# Side-chain changes in a minibinder against a Kurthia amidase

The starting design was a 77-residue minibinder that lay against its target, an N-acetylmuramoyl-L-alanine amidase family protein from Kurthia, mainly through its fourth helix and the preceding loop. All structures and outcomes described here were computed, and none was measured.

Target sequence: MKILFDYGHGGSDPGANYRGRKEADDVLRLGQAVAKRLRGAGVVVHETRTKNETLGLGARVKRDKADKYDYFVSFHRNAHSPEKARGAEVFTYPTASAKAKDLAVQLQNALIRVGFKDRGVKVANYYVLRNTRSPAVLIEAGFIDNSDDNRLFDEKFEVMVEGLAGCFVDLKVACGKS

Starting binder sequence: RKERRKKILKEIYEARKQLLKIAKKEDKEFFEKFKGVKSIEQMRAFVKEYKKIVYYKKMYYLLDELDELLSELEELE

Structure prediction before any mutation:
Amino acid sequence: MKILFDYGHGGSDPGANYRGRKEADDVLRLGQAVAKRLRGAGVVVHETRTKNETLGLGARVKRDKADKYDYFVSFHRNAHSPEKARGAEVFTYPTASAKAKDLAVQLQNALIRVGFKDRGVKVANYYVLRNTRSPAVLIEAGFIDNSDDNRLFDEKFEVMVEGLAGCFVDLKVACGKS
Amino acid sequence: RKERRKKILKEIYEARKQLLKIAKKEDKEFFEKFKGVKSIEQMRAFVKEYKKIVYYKKMYYLLDELDELLSELEELE
């Protein structure tokens, strides 16, 4: 199993920013922790970025197309208006494969088990979902502009890492037996 | 090349359409400013400015996509 992790924003683009908290930093930290757990389980994980650096949407897609991946996984945190919305959601492209849809459901369930409000698995016409060739999902790991979601993200961070990593380990066992 | 340029233009105008739809509901001040931005040149300037300002993720994603698509179009020219 070989996976490409994509950490939203970075460098000159902090992503959503709430009271000094930057989305680009949160998703880098979360994604690298999940990647570390997956590598320890024998999963090959490549990353579109490994530090706080500027990376455009086209470059993220080019990295997906440069190799053959079982999944492309983009990590984000949501924002709308301060303290108004909360919860986790996972997006696929409208014509996503069963492989991408199955992963999205498992990732969403793992986030709900952490304590995030269930906003569901949804479809979206996002650039990285439309233009990548690998089975693709985009995670919104709670709202960075919601204090309760930030508390969950911080206090349940290791539970979240274990839950998200477990989704891929379970899928690896199912694929490896065929 | 000509087919690729046509596809990028279609995606640019679809993203513009969706951004107007969301902004009409969520940010009327943005909507009033953006509805008059129609040409590629106008969109390049507007997107560079407003990507730094827009907070709502659904609108930001469309601005970020427009920025990428406009860059791709420029590379073909």
């Amino acid at each position: 199993m070989k996976i490409l992790f994509d950490y939203g924003h970075g460098g000159s683009d902090p992503g959503a920013n709430y009271r000094g908290r930057k989305e680009a930093d949160d998703v880098l930290r979360l994604g690298q922790a999940v990647a570390k757990r997956l590598r320890g389980a024998g999963v090959v994980v490549h990353e579109t970025r490994t530090k706080n650096e500027t990376l455009g949407l086209g470059a993220r897609v080019k990295r997906d197309k440069a190799d053959k991946y079982d999944y492309f996984v983009s990590f984000h945190r949501n924002a709308h208006s301060p303290e108004k919305a909360r919860g986790a959601e996972v997006f696929t492209y409208p014509t996503a494969s069963a492989k991408a849809k199955d992963l999205a459901v498992q990732l969403q369930n793992a986030l709900i088990r952490v304590g995030f409000k269930d906003r569901g698995v949804k479809v979206a016409n996002y650039y990285v979902l439309r233009n990548t060739r690998s089975p693709a999902v985009l995670i919104e790991a709670g709202f960075i502009d919601n204090s309760d979601d930030n508390r969950l993200f911080d206090e349940k961070f290791e539970v979240m890492v274990e839950g998200l990593a477990g989704c891929f380990v379970d899928l690896k066992v199912a694929c490896g037996k065929s | 090349r000509k087919e690729r340029r046509k596809k990028i233009l279609k995606e640019i105008y679809e993203a513009r359409k969706q951004l107007l739809k969301i902004a009409k509901k969520e940010d009327k001040e943005f909507f009033e400013k953006f509805k008059g931005v129609k040409s590629i040149e106008q969109m390049r300037a507007f997107v560079k400015e407003y990507k730094k300002i827009v907070y709502y993720k659904k609108m930001y994603y469309l601005l970020d996509e427009l920025d990428e698509l406009l860059s791709e179009l420029e590379e073909l020219e």

The binder's loop residues Y55 and Y56 rested on target H80. Along helix 4, binder K57 and Y61 reached toward target E23, H76 and E140, while Y60 and D64 lay near target D13. Binder E65, E68 and E72 lined target Y127, and both E65 and helix 1's E11 formed salt bridges with target R130.

## E72→D

Shortening binder E72 was predicted to be damaging relative to the start, the initial running best. The glutamate had hydrogen-bonded to target Y127 from helix 4, whereas aspartate only grazed it. The charge was unchanged, so reach probably mattered.

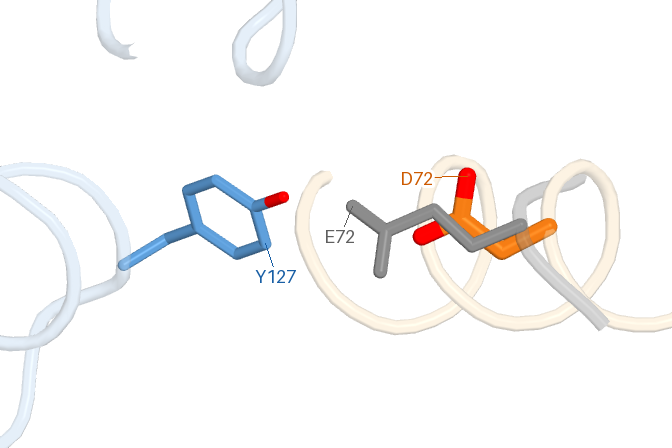
Binder E72→D beside target Y127, with the old side chain gray, the new one orange and target residues blue. Throughout, dashed lines are the polar contacts of just the one model drawn; the discussion ignores those that don't recur across predictions.

## Y61→Q

This variant was less likely to bind, by the model. Binder Y61 had hydrogen-bonded to target H76 and E140 and packed against H76 and Y126. Glutamine engaged only Y126, suggesting that it could not replace the polar ring. Binder K57 gained a salt bridge to target E140 but lost contact with H9 and N78.

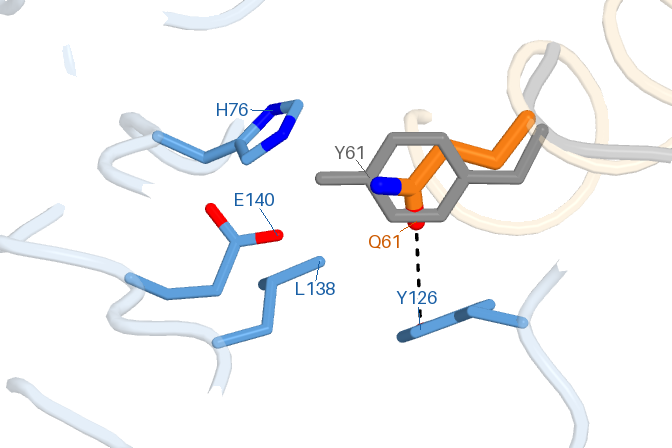
Binder Y61→Q with target H76, Y126, L138 and E140.

## K57→Q/Y61→H/E72→M

Together, these changes were expected to hurt. Binder Q57 kept the bonds to the target's R77 and A79 backbone, but lost the bond to H9 and replaced the E23 salt bridge with a neutral hydrogen bond. Binder H61 retained tyrosine's contacts except the hydrogen bond to target H76, while M72 gave up the bond to target Y127. No single change could be blamed.

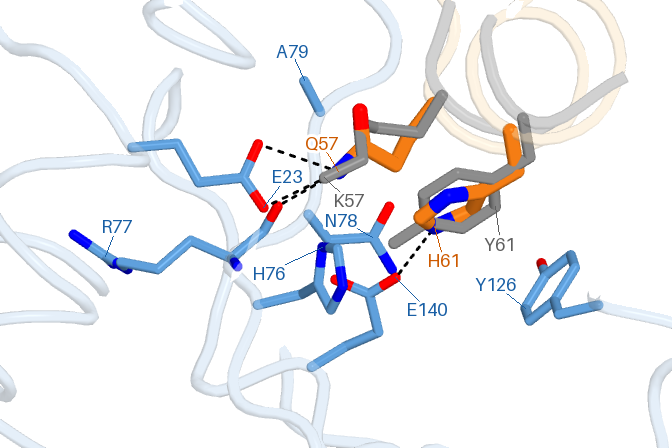
Binder K57→Q/Y61→H with target E23, H76, R77, N78, A79, Y126 and E140.

## Y55→T/K57→Q/E68→L

This combination was also predicted to be damaging. Binder T55 bonded to the backbone of target H80, replacing tyrosine's broader contacts with A79, H80 and D145. Binder Q57 again lacked the salt bridge. Binder L68 packed on target Y127 but lost L57 and the G58 backbone bond, and binder E72 let go of Y127. Any of these losses could have contributed.

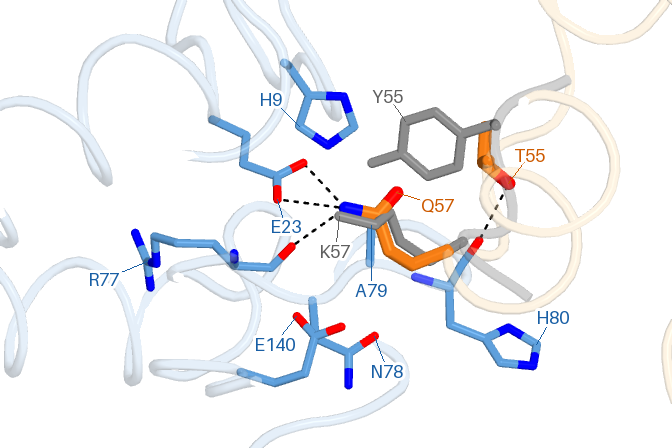
Binder Y55→T/K57→Q with target H9, E23, R77, N78, A79, H80 and E140.

## E68→I

Isoleucine here was expected to hurt greatly, and the binder could no longer be placed reliably. Binder E68 had packed against target L57, G58 and Y127 and accepted a hydrogen bond from the G58 backbone. Isoleucine cannot make that bond, but neither could leucine in the preceding variant, so its branching near the backbone may have added to the penalty.

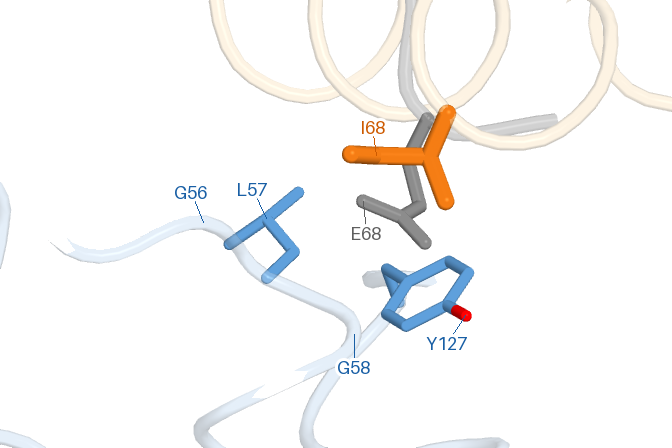
Binder E68→I with target G56, L57, G58 and Y127.

## E65→L

The model made this variant far less likely to bind and found no convincing arrangement for it. Binder E65 had packed on target Y127 while pairing with R130. Leucine offered nonpolar surface but presumably left the arginine short of a negative partner.

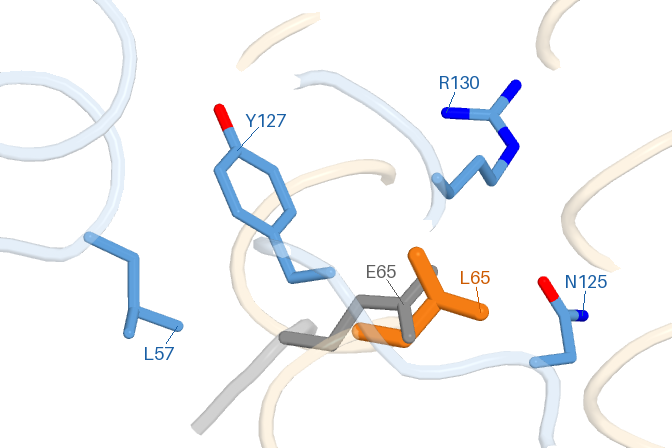
Binder E65→L with target L57, N125, Y127 and R130.

## D64→R

Reversing this charge was predicted to be severely damaging. Binder D64 had packed on target L57, close to the like charge of target D13, which might have suited a positive residue. With arginine, however, the complex was too uncertain to interpret. Its bulk may not have fitted, but the contacts did not settle this.

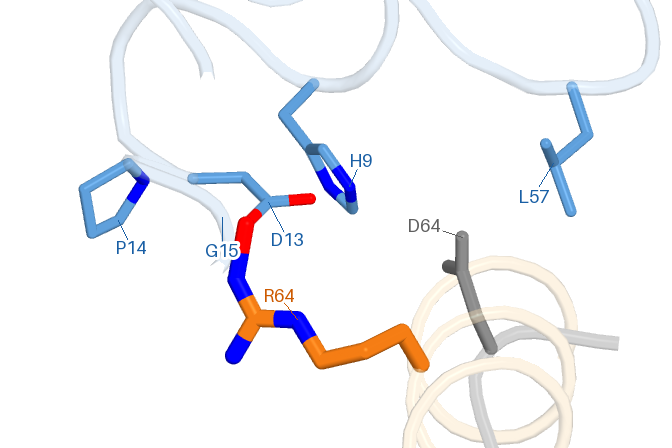
Binder D64→R with target H9, D13, P14, G15 and L57.

## Y61→N

Asparagine was expected to hurt. It merely brushed target H9 and Y126, and was apparently too short to reach H76 and E140 as tyrosine had. Neighbouring contacts shifted, including a new salt bridge from binder K57 to target E140, without making up the loss.

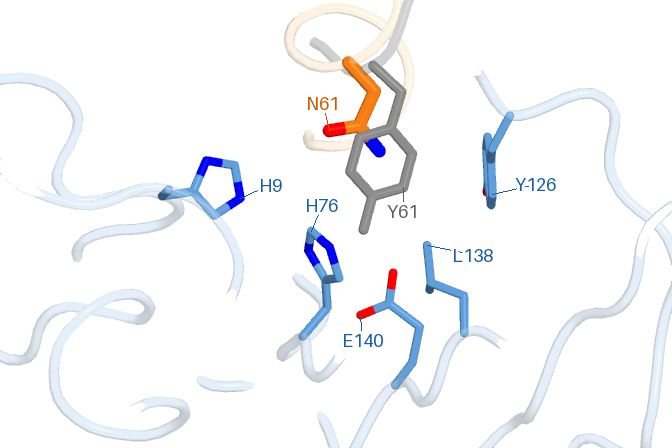
Binder Y61→N with target H9, H76, Y126, L138 and E140.

## L69→F

Enlarging this helix 4 residue left the binder less likely to bind, by the model. Phenylalanine packed on target Y127, which leucine had scarcely reached. Elsewhere, contacts were both gained and lost, giving no clear explanation. The starting design remained the running best.

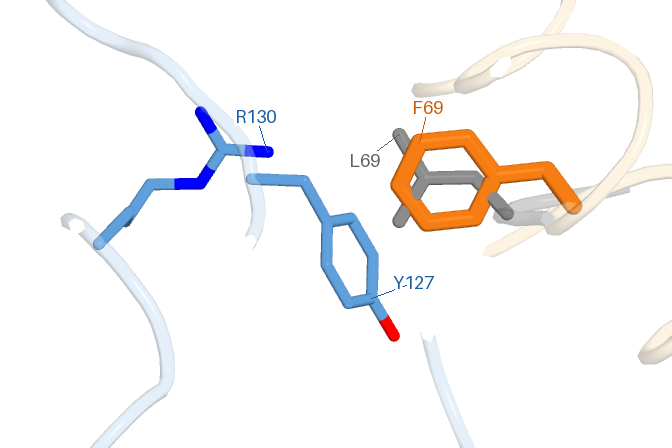
Binder L69→F with target Y127 and R130.

## Y55→K

This loop change was predicted to be advantageous, and the variant became the running best. Binder Y55 had packed on target A79, H80 and D145 and hydrogen-bonded to D145. Lysine only skimmed A79 and H80, and binder K57 lost its bond to target H9. The contacts did not explain the gain, but suggested that the tyrosine was dispensable.

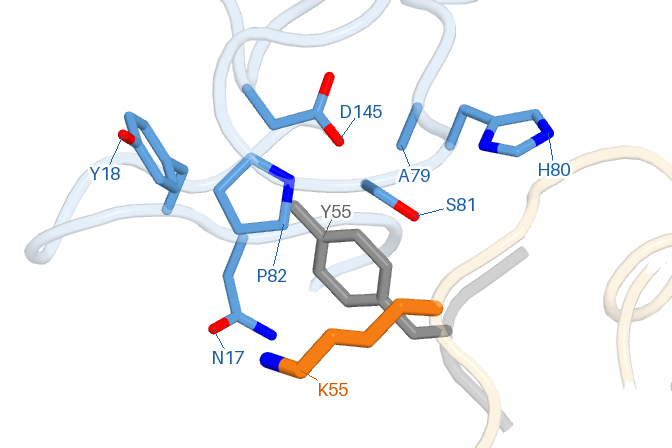
Binder Y55→K with target N17, Y18, A79, H80, S81, P82 and D145.

## Y56→S/E65→R/E68→A

Added to the K55 design, these changes were expected to hurt badly and yielded no dependable complex. They removed the ring that packed on target H80, put a positive charge where the binder had paired with target R130, and deleted the carboxylate that bonded to target G58. Charge repulsion was plausible, though not isolated.

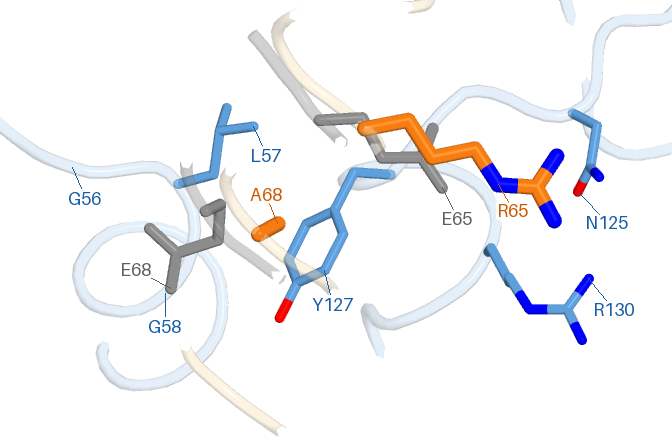
Binder E65→R/E68→A with target G56, L57, G58, N125, Y127 and R130.

## Y61→L

Leucine was predicted to be damaging compared with the running best. It kept the packing on target Y126 but lost H76 and E140. Together with the glutamine and asparagine results, this suggested that neither polarity nor nonpolar bulk was sufficient alone.

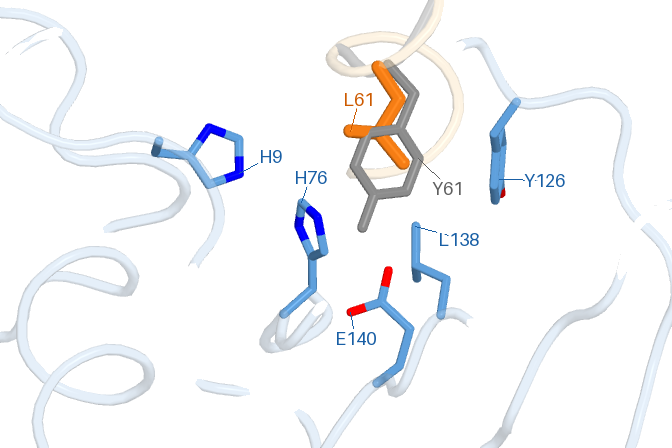
Binder Y61→L with target H9, H76, Y126, L138 and E140.

## E65→N

By the model, this variant was much less likely to bind, and its placement was unresolved. Asparagine can form hydrogen bonds but cannot replace glutamate's salt bridge to target R130. As with leucine, the missing charge was a likely cause.

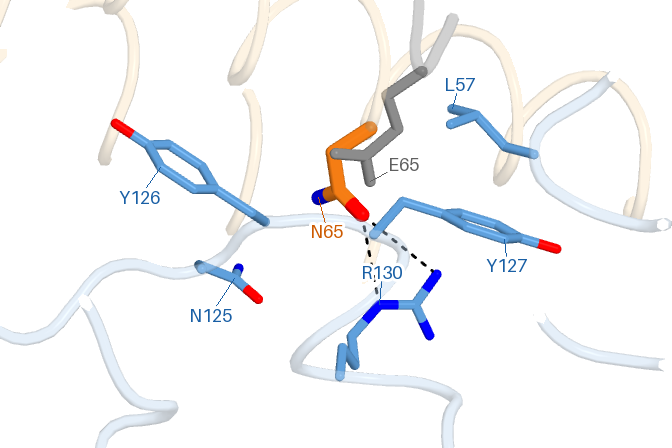
Binder E65→N with target L57, N125, Y126, Y127 and R130.

## Q18→L/Y56→I/Y61→H

These changes were expected to help, and all joined K55 in the running best. Binder position 18, in helix 1, made no consistent target contact before or after, and I56 packed on target H80 as tyrosine had. Binder H61 lost the hydrogen bond to target H76, but kept the bond to E140 and the packing on H76 and Y126, adding L138. A compact polar ring seemed to suit the site, although the gain could not be assigned to one change.

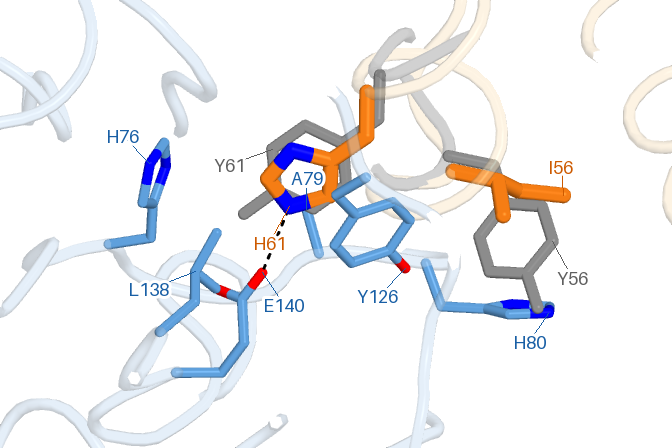
Binder Y56→I/Y61→H with target H76, A79, H80, Y126, L138 and E140.

## E65→D

Aspartate was predicted to be advantageous and was carried forward. Like E65 in the running best, binder D65 paired with target R130, packed on Y127 and hydrogen-bonded to its backbone. It also packed on target Y126. Because the similarly sized asparagine had fared poorly, the benefit probably came from a closer fit with the charge preserved.

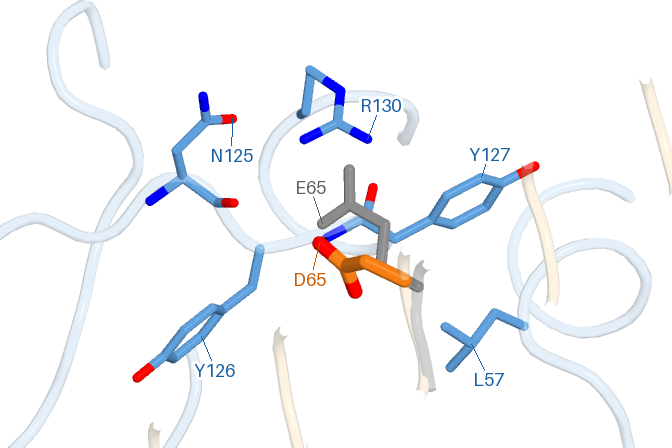
Binder E65→D with target L57, N125, Y126, Y127 and R130.

## Q18→L/Y55→K/Y56→I/Y61→H/E65→D

The best design overall combined these changes and was far more likely to bind than the start, by the model. In its confidently predicted interface, binder L18 now packed on target N125, and binder K57 paired with both target E23 and E140.

Final binder sequence: RKERRKKILKEIYEARKLLLKIAKKEDKEFFEKFKGVKSIEQMRAFVKEYKKIVKIKKMYHLLDDLDELLSELEELE

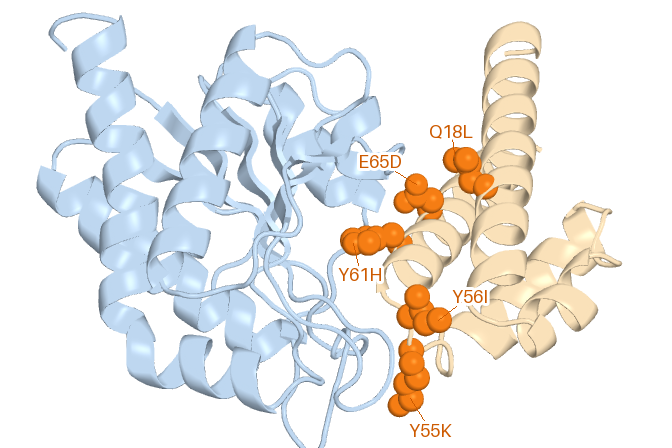
The final complex, with the target pale blue, the binder pale orange and side chains that differ from the start as orange spheres.

The predictions favored an interface carried by binder helix 4. Position 65 needed a negative charge facing target R130, preferably aspartate. Position 61 suited a polar ring, tyrosine or histidine, able to pack against target H76 and Y126 while bonding to E140. Glutamates were favored at 68, for the target's G58 backbone, and at 72, for reaching Y127. Lysine at 57 complemented target E23 and E140, although it was replaced only in combinations. The binder's loop was more permissive, accepting lysine at 55 and, alongside other changes, isoleucine at 56.

The predictions argued most strongly against removing the charge at binder position 65, or placing isoleucine at 68 or arginine at 64. They also disfavored the nonaromatic residues tried at 61, aspartate at 72 and phenylalanine at 69, despite its added packing on the target.